# Side-chain choices for a minibinder against an anti-sigma factor antagonist

A glycine sits in a helix at the binding site, leaving the backbone exposed among larger, mostly nonpolar neighbours. It belongs to our target, an anti-sigma factor antagonist from Micromonosporaceae.

Target sequence: MTEQPATSLDRDDGTVTVRLHGEVDVLTVDEVRMALAEAIRSRPASVVVDLADLTFIDSTGLGAIVFGFQRAREADIAFALARPPAGIHRLLVLSGVLEVIKLSA

Starting minibinder, 90 residues: DPELERYRREFLEVKREFERVREREGPLPPDLVAESSDFFNVVAGLFDLFAREPYDPEIARTIGRAFLRPGREVLEELKREVEEEKRRRN

Computed backbone of the complex, before any changes:
């Protein structure tokens, strides 16, 4: 099993990018919650959740992302998702999450 | 939240019908069944989280309302595949 963390953070020019890796589920979702909270606490102009390396996400993971969006909105921080793989993108569309959270180009 | 509970009930009714079709009909395209099941399970879990966690009701209602049509479309797609498989077997 890889020792790669489920999240990584990168800061550039007022944007904090939270990259999700591998599978996000009940076993890994706390790491996602902590990364989003850290990103928001740093008071950036924007937070981007980069999904390019995500292979699976369940309801707990989607819930964590939605909650992060809620926290960012309360703090007037822009919040977007980026680069979802095709299966993840379809899930985001079908679940209604993209009605609330923008998808960055 | 009464609106969110209404959306949840409507969604679960669609999910139950999907499960009945899946159980009664076979064989079905395995990728379609798996993808549809994952979708329904994820959305059911989101409704459970919205009921238990301190989500903003407006956010939860927007999401909850938005998936009802896609849920029905997924179910209708499954039903169409069932009818196609029946024609192939006959």
């Amino acid at each position: 099993m890889t020792e790669q963390p489920a999240t990584s953070l990168d800061r550039d020019d007022g944007t904090v990018t939270v990259r999700l890796h591998g599978e996000v589920d009940v076993l890994t979702v706390d790491e996602v919650r902590m990364a989003l909270a850290e990103a928001i606490r740093s008071r950036p102009a924007s937070v981007v959740v980069d999904l390019a390396d995500l292979t699976f996400i369940d309801s707990t993971g989607l819930g964590a992302i939605v909650f992060g969006f809620q926290r960012a909105r309360e703090a007037d921080i822009a919040f977007a998702l980026a680069r979802p793989p095709a299966g993840i993108h379809r899930l985001l569309v079908l679940s209604g999450v993209l009605e609330v959270i923008k998808l960055s180009a | 939240d009464p609106e969110l509970e209404r959306y949840r009930r409507e969604f679960l009714e669609v999910k139950r019908e999907f499960e009945r079709v899946r159980e009664r009909e076979g064989p079905l395209p395995p990728d379609l069944v798996a993808e549809s099941s994952d979708f329904f399970n994820v959305v059911a879990g989101l409704f459970d989280l919205f009921a238990r966690e301190p989500y903003d009701p407006e956010i939860a209602r927007t999401i909850g309302r938005a998936f009802l049509r896609p849920g029905r479309e997924v179910l209708e797609e499954l039903k169409r595949e069932v009818e196609e498989e029946k024609r192939r077997r006959n």

All structures and binding effects here are computed predictions, and none is an experimental measurement.

At the start, the binder's second helix lays F39, V42 and L46 against target D58, S59, L62, L91 and L94, while binder E35 pairs with target R90. A loop places binder Y55 over the glycine, target G63. The third helix runs from binder I59, beside target F69, to binder P70, beside target L94. Each trial makes a substitution in the current lead, the best binder so far, and is compared with it.

## Trial 1: L49Y

Q: What happens when L49, in the binder's second helix, becomes tyrosine?

A: L49Y comes out far behind in the prediction. Leucine only grazes target S59, T60 and G63, and with tyrosine the complex cannot be modelled reliably. The ring may be too large for the space, though there are no new contacts to confirm this.

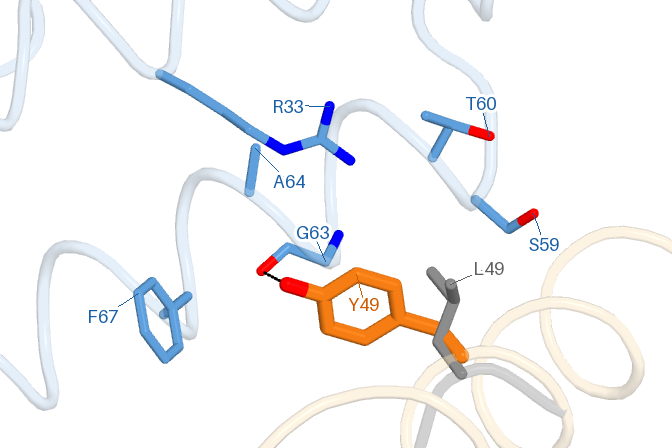
L49Y near target S59, T60 and G63, with the old side chain gray, the new one orange and target residues blue. Each close-up shows one of several predicted models, with close polar atoms joined by dashes; the text follows the consensus of the predictions, so the two can differ.

## Trial 2: T62M

Q: How does methionine compare with threonine at binder position 62, in the third helix?

A: T62M ranks about level, so threonine stays. Either residue rests on target V100. Elsewhere, binder L49 and A66 gain packing on target S59 and G96 respectively, while binder D56 loses its salt bridge to target R73, changes that may offset one another.

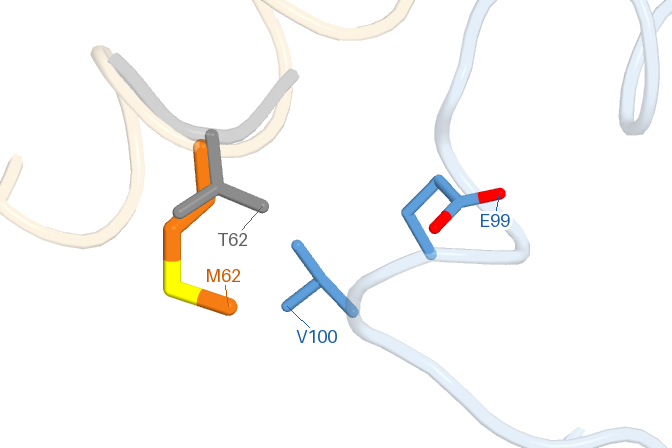
T62M beside target E99 and V100.

## Trial 3: D38H

Q: What follows from exchanging the second helix's D38 for histidine?

A: D38H is predicted to bind more tightly and becomes the current lead. The aspartate has no stable partner on the target, whereas histidine lies against target F56 and hydrogen-bonds to the backbone of I57. A ring with polar nitrogens plausibly suits a loop offering both an aromatic surface and backbone groups. Binder L49 also settles against target S59.

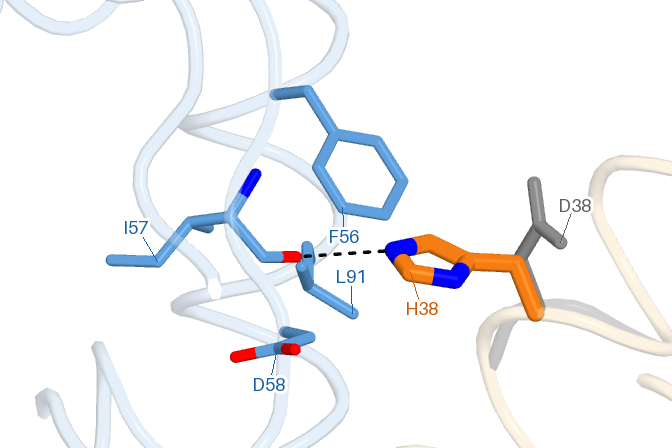
D38H with target F56, I57, D58 and L91.

## Trial 4: P29L

Q: What does leucine do in place of P29, in a binder loop?

A: P29L comes out ahead in the prediction, making P29L/D38H the current lead. Neither residue keeps a contact with the target, and binder A66 loses its packing on target E99, so the contacts do not explain the gain. Removing proline's backbone constraint might let the loop settle differently.

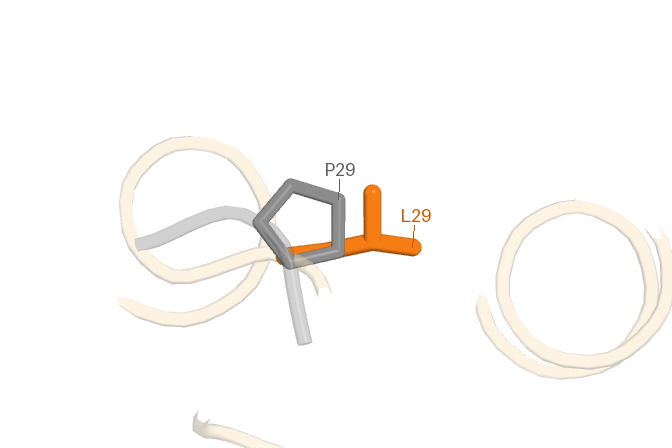
P29L, with no target residue near enough to be drawn.

## Trial 5: G45Y

Q: Suppose G45, in the second helix, becomes tyrosine. How does the design fare?

A: G45Y ranks far lower and is dropped. Glycine just brushes target S59, while tyrosine presses on both S59 and T60. The helices probably approach too closely here to fit a ring without strain, so added contact need not mean a better fit.

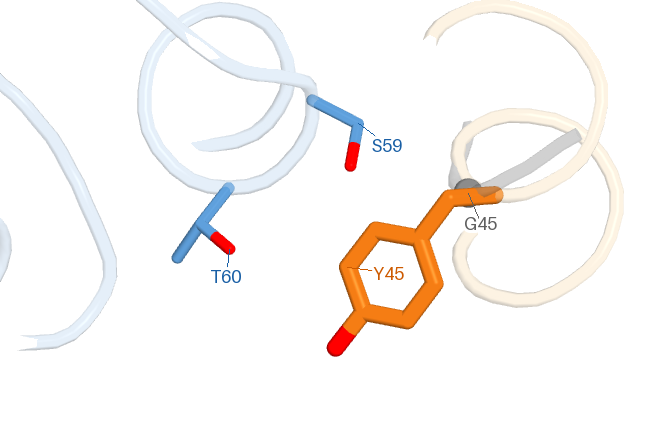
G45Y opposite target S59 and T60.

## Trial 6: P70N

Q: What changes with asparagine in place of the third helix's P70?

A: P70N leaves predicted binding about the same and is not kept. Asparagine preserves proline's contact with target L94 and hydrogen-bonds to the backbone of V93 and L94, while binder R69 gains a salt bridge to target E99. Polar groups give up water to form such bonds, which may cancel the benefit.

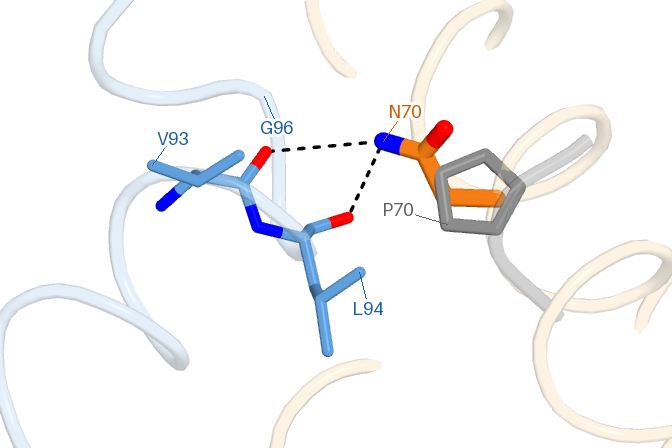
P70N near target V93, L94 and G96.

## Trial 7: Y55Q

Q: Where does the design rank with glutamine replacing Y55 in the binder's loop?

A: Y55Q is predicted to bind much more weakly, so tyrosine stays. It covers target G63, V66 and F67 and hydrogen-bonds to the G63 backbone. Glutamine instead touches and bonds to target Q70, which loses its hydrogen bond with the backbone of binder P54. The likely lesson is that tyrosine fills the hollow above the glycine in a way a flexible amide cannot.

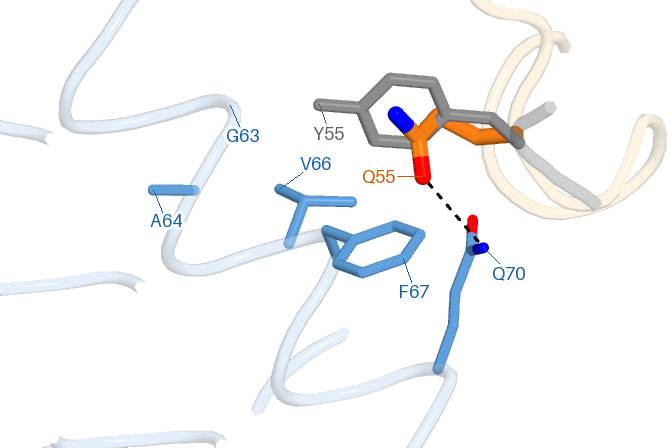
Y55Q among target G63, V66, F67 and Q70.

## Trial 8: A66V

Q: What is the effect of turning the third helix's A66 into valine?

A: With A66V the design ranks lower, and alanine remains. Alanine lightly touches target L94, G96 and E99, whereas valine sits more firmly on G96 and E99. Its branched side chain may crowd this spot, and valine also favors helices less than alanine does.

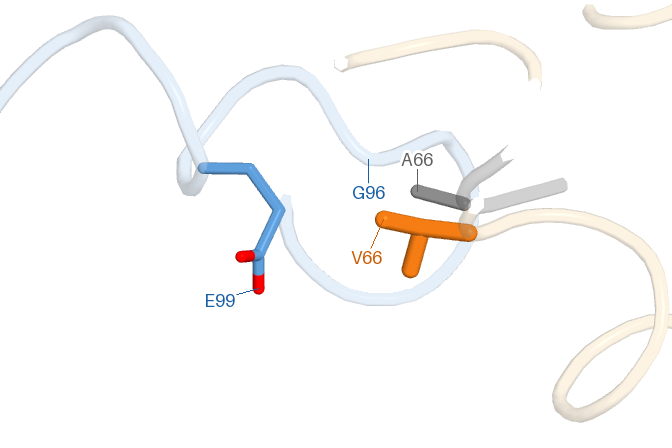
A66V beside target G96 and E99.

## Trial 9: F67A

Q: And if the binder's own F67, next along that helix, becomes alanine?

A: F67A comes out far ahead in the prediction, and the current lead is now P29L/D38H/F67A. Phenylalanine leans on target S95, while alanine hardly reaches L94 and S95. Binder I63 now meets target V97 and binder A66 regains target E99, although binder V42 and L46 lose target S59. The ring may have been propping the third helix away from the target.

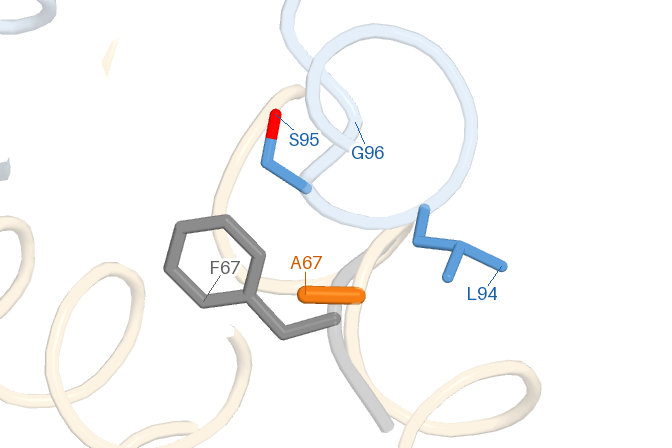
Binder F67A facing target L94, S95 and G96.

## Trial 10: I59F

Q: How does phenylalanine compare with I59, early in the third helix?

A: I59F makes little difference to the ranking, and isoleucine is retained. The ring keeps the contacts with target F69, Q70 and R73 and adds V100. However, binder D56 loses its packing on target Q70 and its salt bridge to R73, suggesting an even trade.

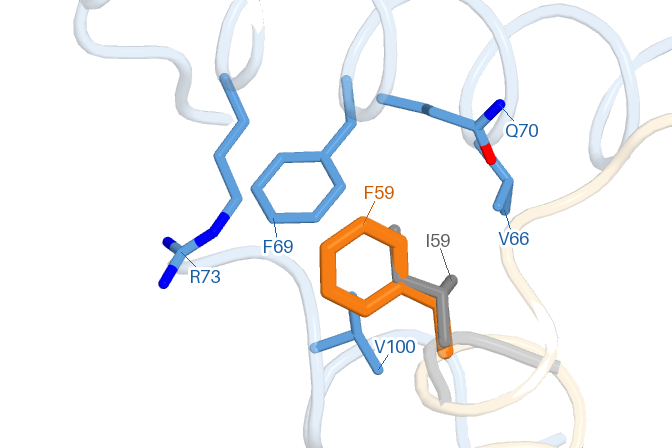
I59F among target F69, Q70, R73 and V100.

## Trial 11: P70R

Q: What does arginine do at binder position 70?

A: P70R ranks alongside the current lead without replacing it. Like proline, arginine lies against target L94, and its charge finds no target partner. Binder V42, A67 and V74 gain contact with target S59, S95 and L94 respectively, to no clear effect.

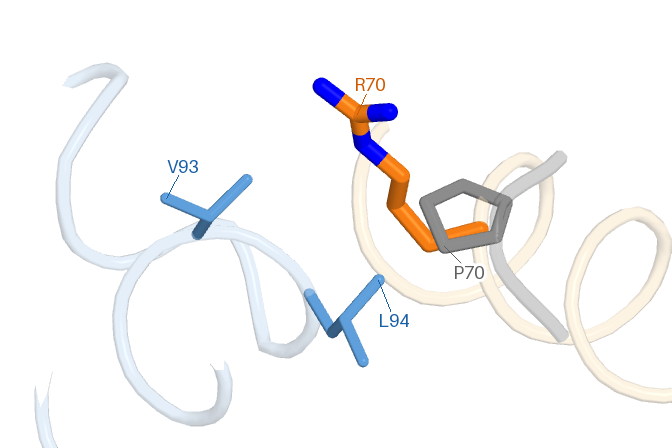
P70R beside target V93 and L94.

## Trial 12: I59L

Q: What if binder I59 becomes its isomer, leucine?

A: Predicted binding is essentially unchanged by I59L, which is set aside. Leucine holds target F69 and Q70, gives up R73, and reaches V66 and V100, while binder D56 stops packing against target Q70. This position seems to accept several large nonpolar shapes.

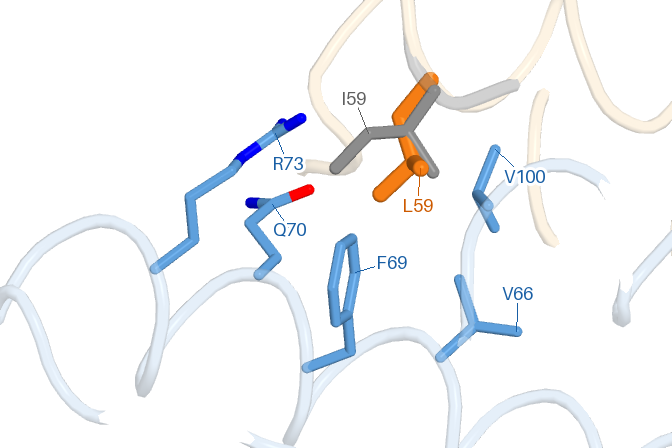
I59L with target V66, F69, Q70, R73 and V100.

## Trial 13: V42T

Q: How does the design respond to threonine in place of the second helix's V42?

A: V42T comes out about even, so valine stays. Threonine keeps the contacts with target D58 and L91 and adds S59. Binder L46 also regains target S59, and binder E77 pairs with target R90. Threonine resembles valine in shape, and this partly polar patch probably tolerates its hydroxyl.

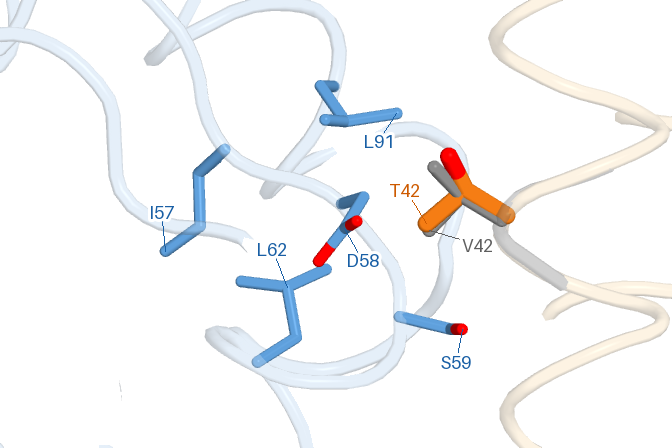
V42T near target D58, S59 and L91.

## Trial 14: P54D

Q: What happens when the loop residue P54 becomes aspartate?

A: P54D neither gains nor loses appreciable ground, and the current lead stands. Both binder residues hydrogen-bond to target Q70 through their backbone, which likely explains why this exchange of side chains matters little.

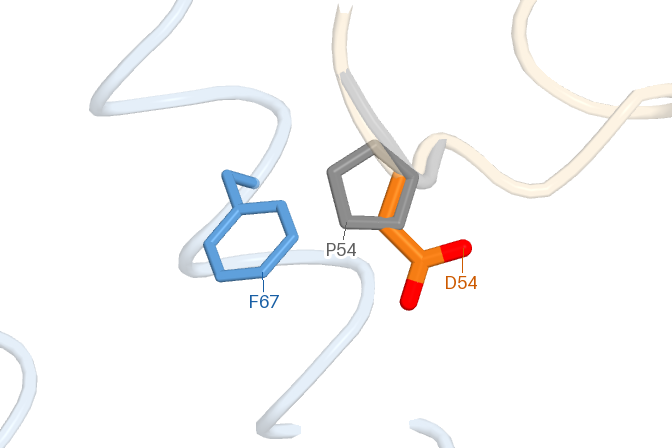
P54D near target F67.

## Trial 15: F39G

Q: Where does glycine at binder position 39, in the second helix, leave the design?

A: F39G ranks about the same and is not carried forward. Phenylalanine covers target L91 and L94, which glycine scarcely reaches. New packing of binder V43 on target L94 and binder F50 on target V66 may make up for the missing ring.

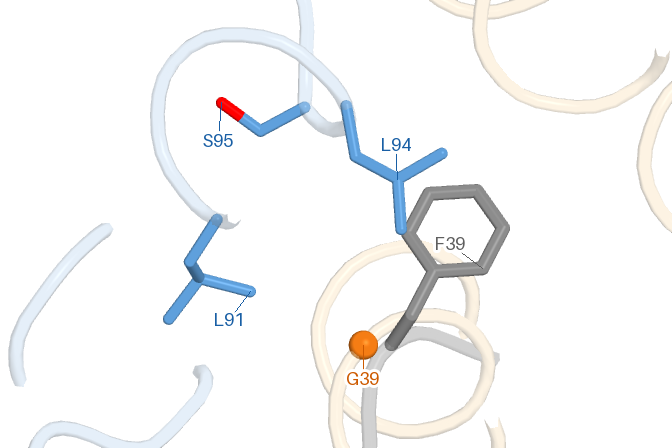
F39G opposite target L91, L94 and S95.

## Trial 16: V42L

Q: What about leucine at binder position 42?

A: V42L is predicted to bind about as tightly as the current lead, which keeps valine. Leucine retains target D58 but exchanges L91 for L62. Binder H38 picks up target L91, and binder E35 loses its salt bridge to target R90. The extra bulk appears simply to redistribute contacts.

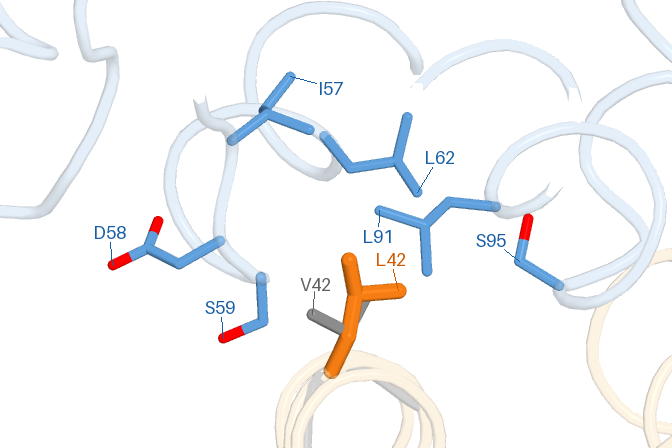
V42L among target D58, L62 and L91.

## Trial 17: P70N

Q: How does P70N fare now that the binder carries F67A?

A: P70N again ranks level, and proline stays. Asparagine still touches target L94 and adds hydrogen bonds to the backbone of V93 and L94. Binder V42 gains target S59 and L62, and binder A67 gains target S95. In neither background do the added bonds bring a clear advantage.

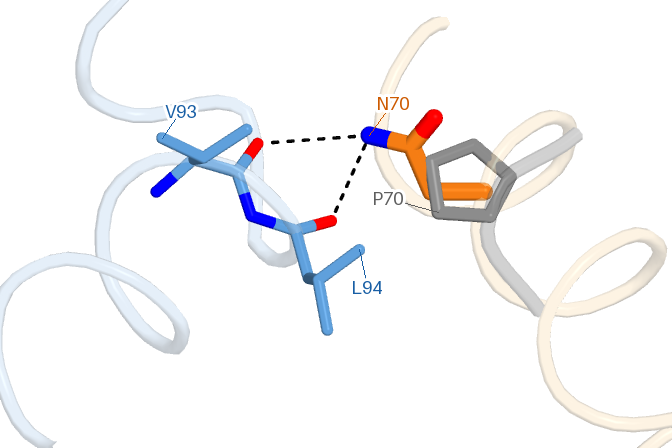
P70N beside target V93 and L94.

## Trial 18: I63F

Q: What results when the third helix's I63 becomes phenylalanine?

A: I63F comes out behind in the prediction and is dropped. Both residues contact target V66, G96, V97 and V100, and binder L46 regains target S59, so the contacts alone do not explain the loss. The rigid ring may fit this valine-lined patch less comfortably.

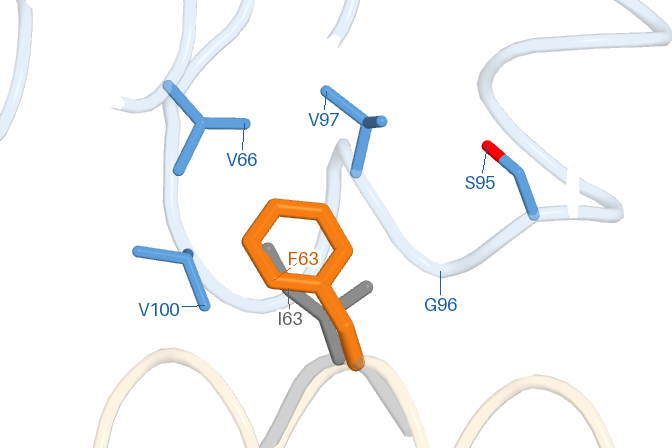
I63F among target V66, G96, V97 and V100.

## What this target wants from a binder

The best design overall is P29L/D38H/F67A, which ranks far higher than the start and has a confidently predicted interface.

Final sequence: DPELERYRREFLEVKREFERVREREGPLLPDLVAESSHFFNVVAGLFDLFAREPYDPEIARTIGRAALRPGREVLEELKREVEEEKRRRN

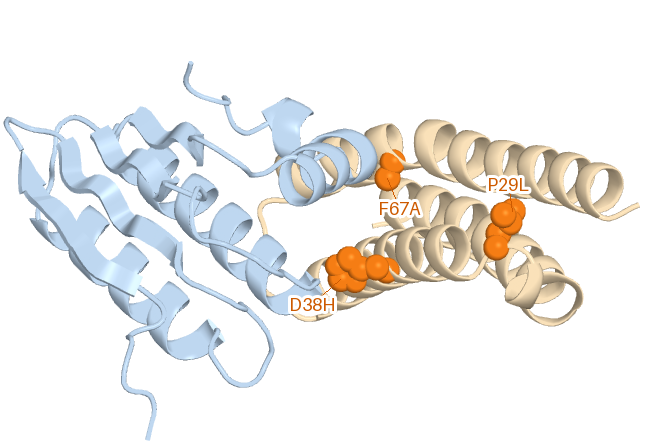
The final complex, with the target pale blue, the binder pale orange and the side chains of P29L/D38H/F67A as orange spheres.

The predictions favor ring side chains that both pack and hydrogen-bond to backbone: binder Y55 over target G63, and binder H38 beside target F56 and I57. On the third helix, they prefer isoleucine to phenylalanine at binder position 63, against the target's valines, and alanine at positions 66 and 67, near target L94 to G96. Leucine at binder position 29 is favored for reasons the contacts leave open.

Binder L46 on target L62 and the salt bridges from binder E35 and D56 to target R90 and R73 also belong to the modelled interface, though no trial tests them directly. Binder positions 39, 42, 54, 59, 62 and 70 tolerate the alternatives tried.

The predictions argue against trading binder Y55 for glutamine, and against bulk where the chains seem to run close: tyrosine at binder position 45 or 49, valine at 66, and phenylalanine at 63 or 67.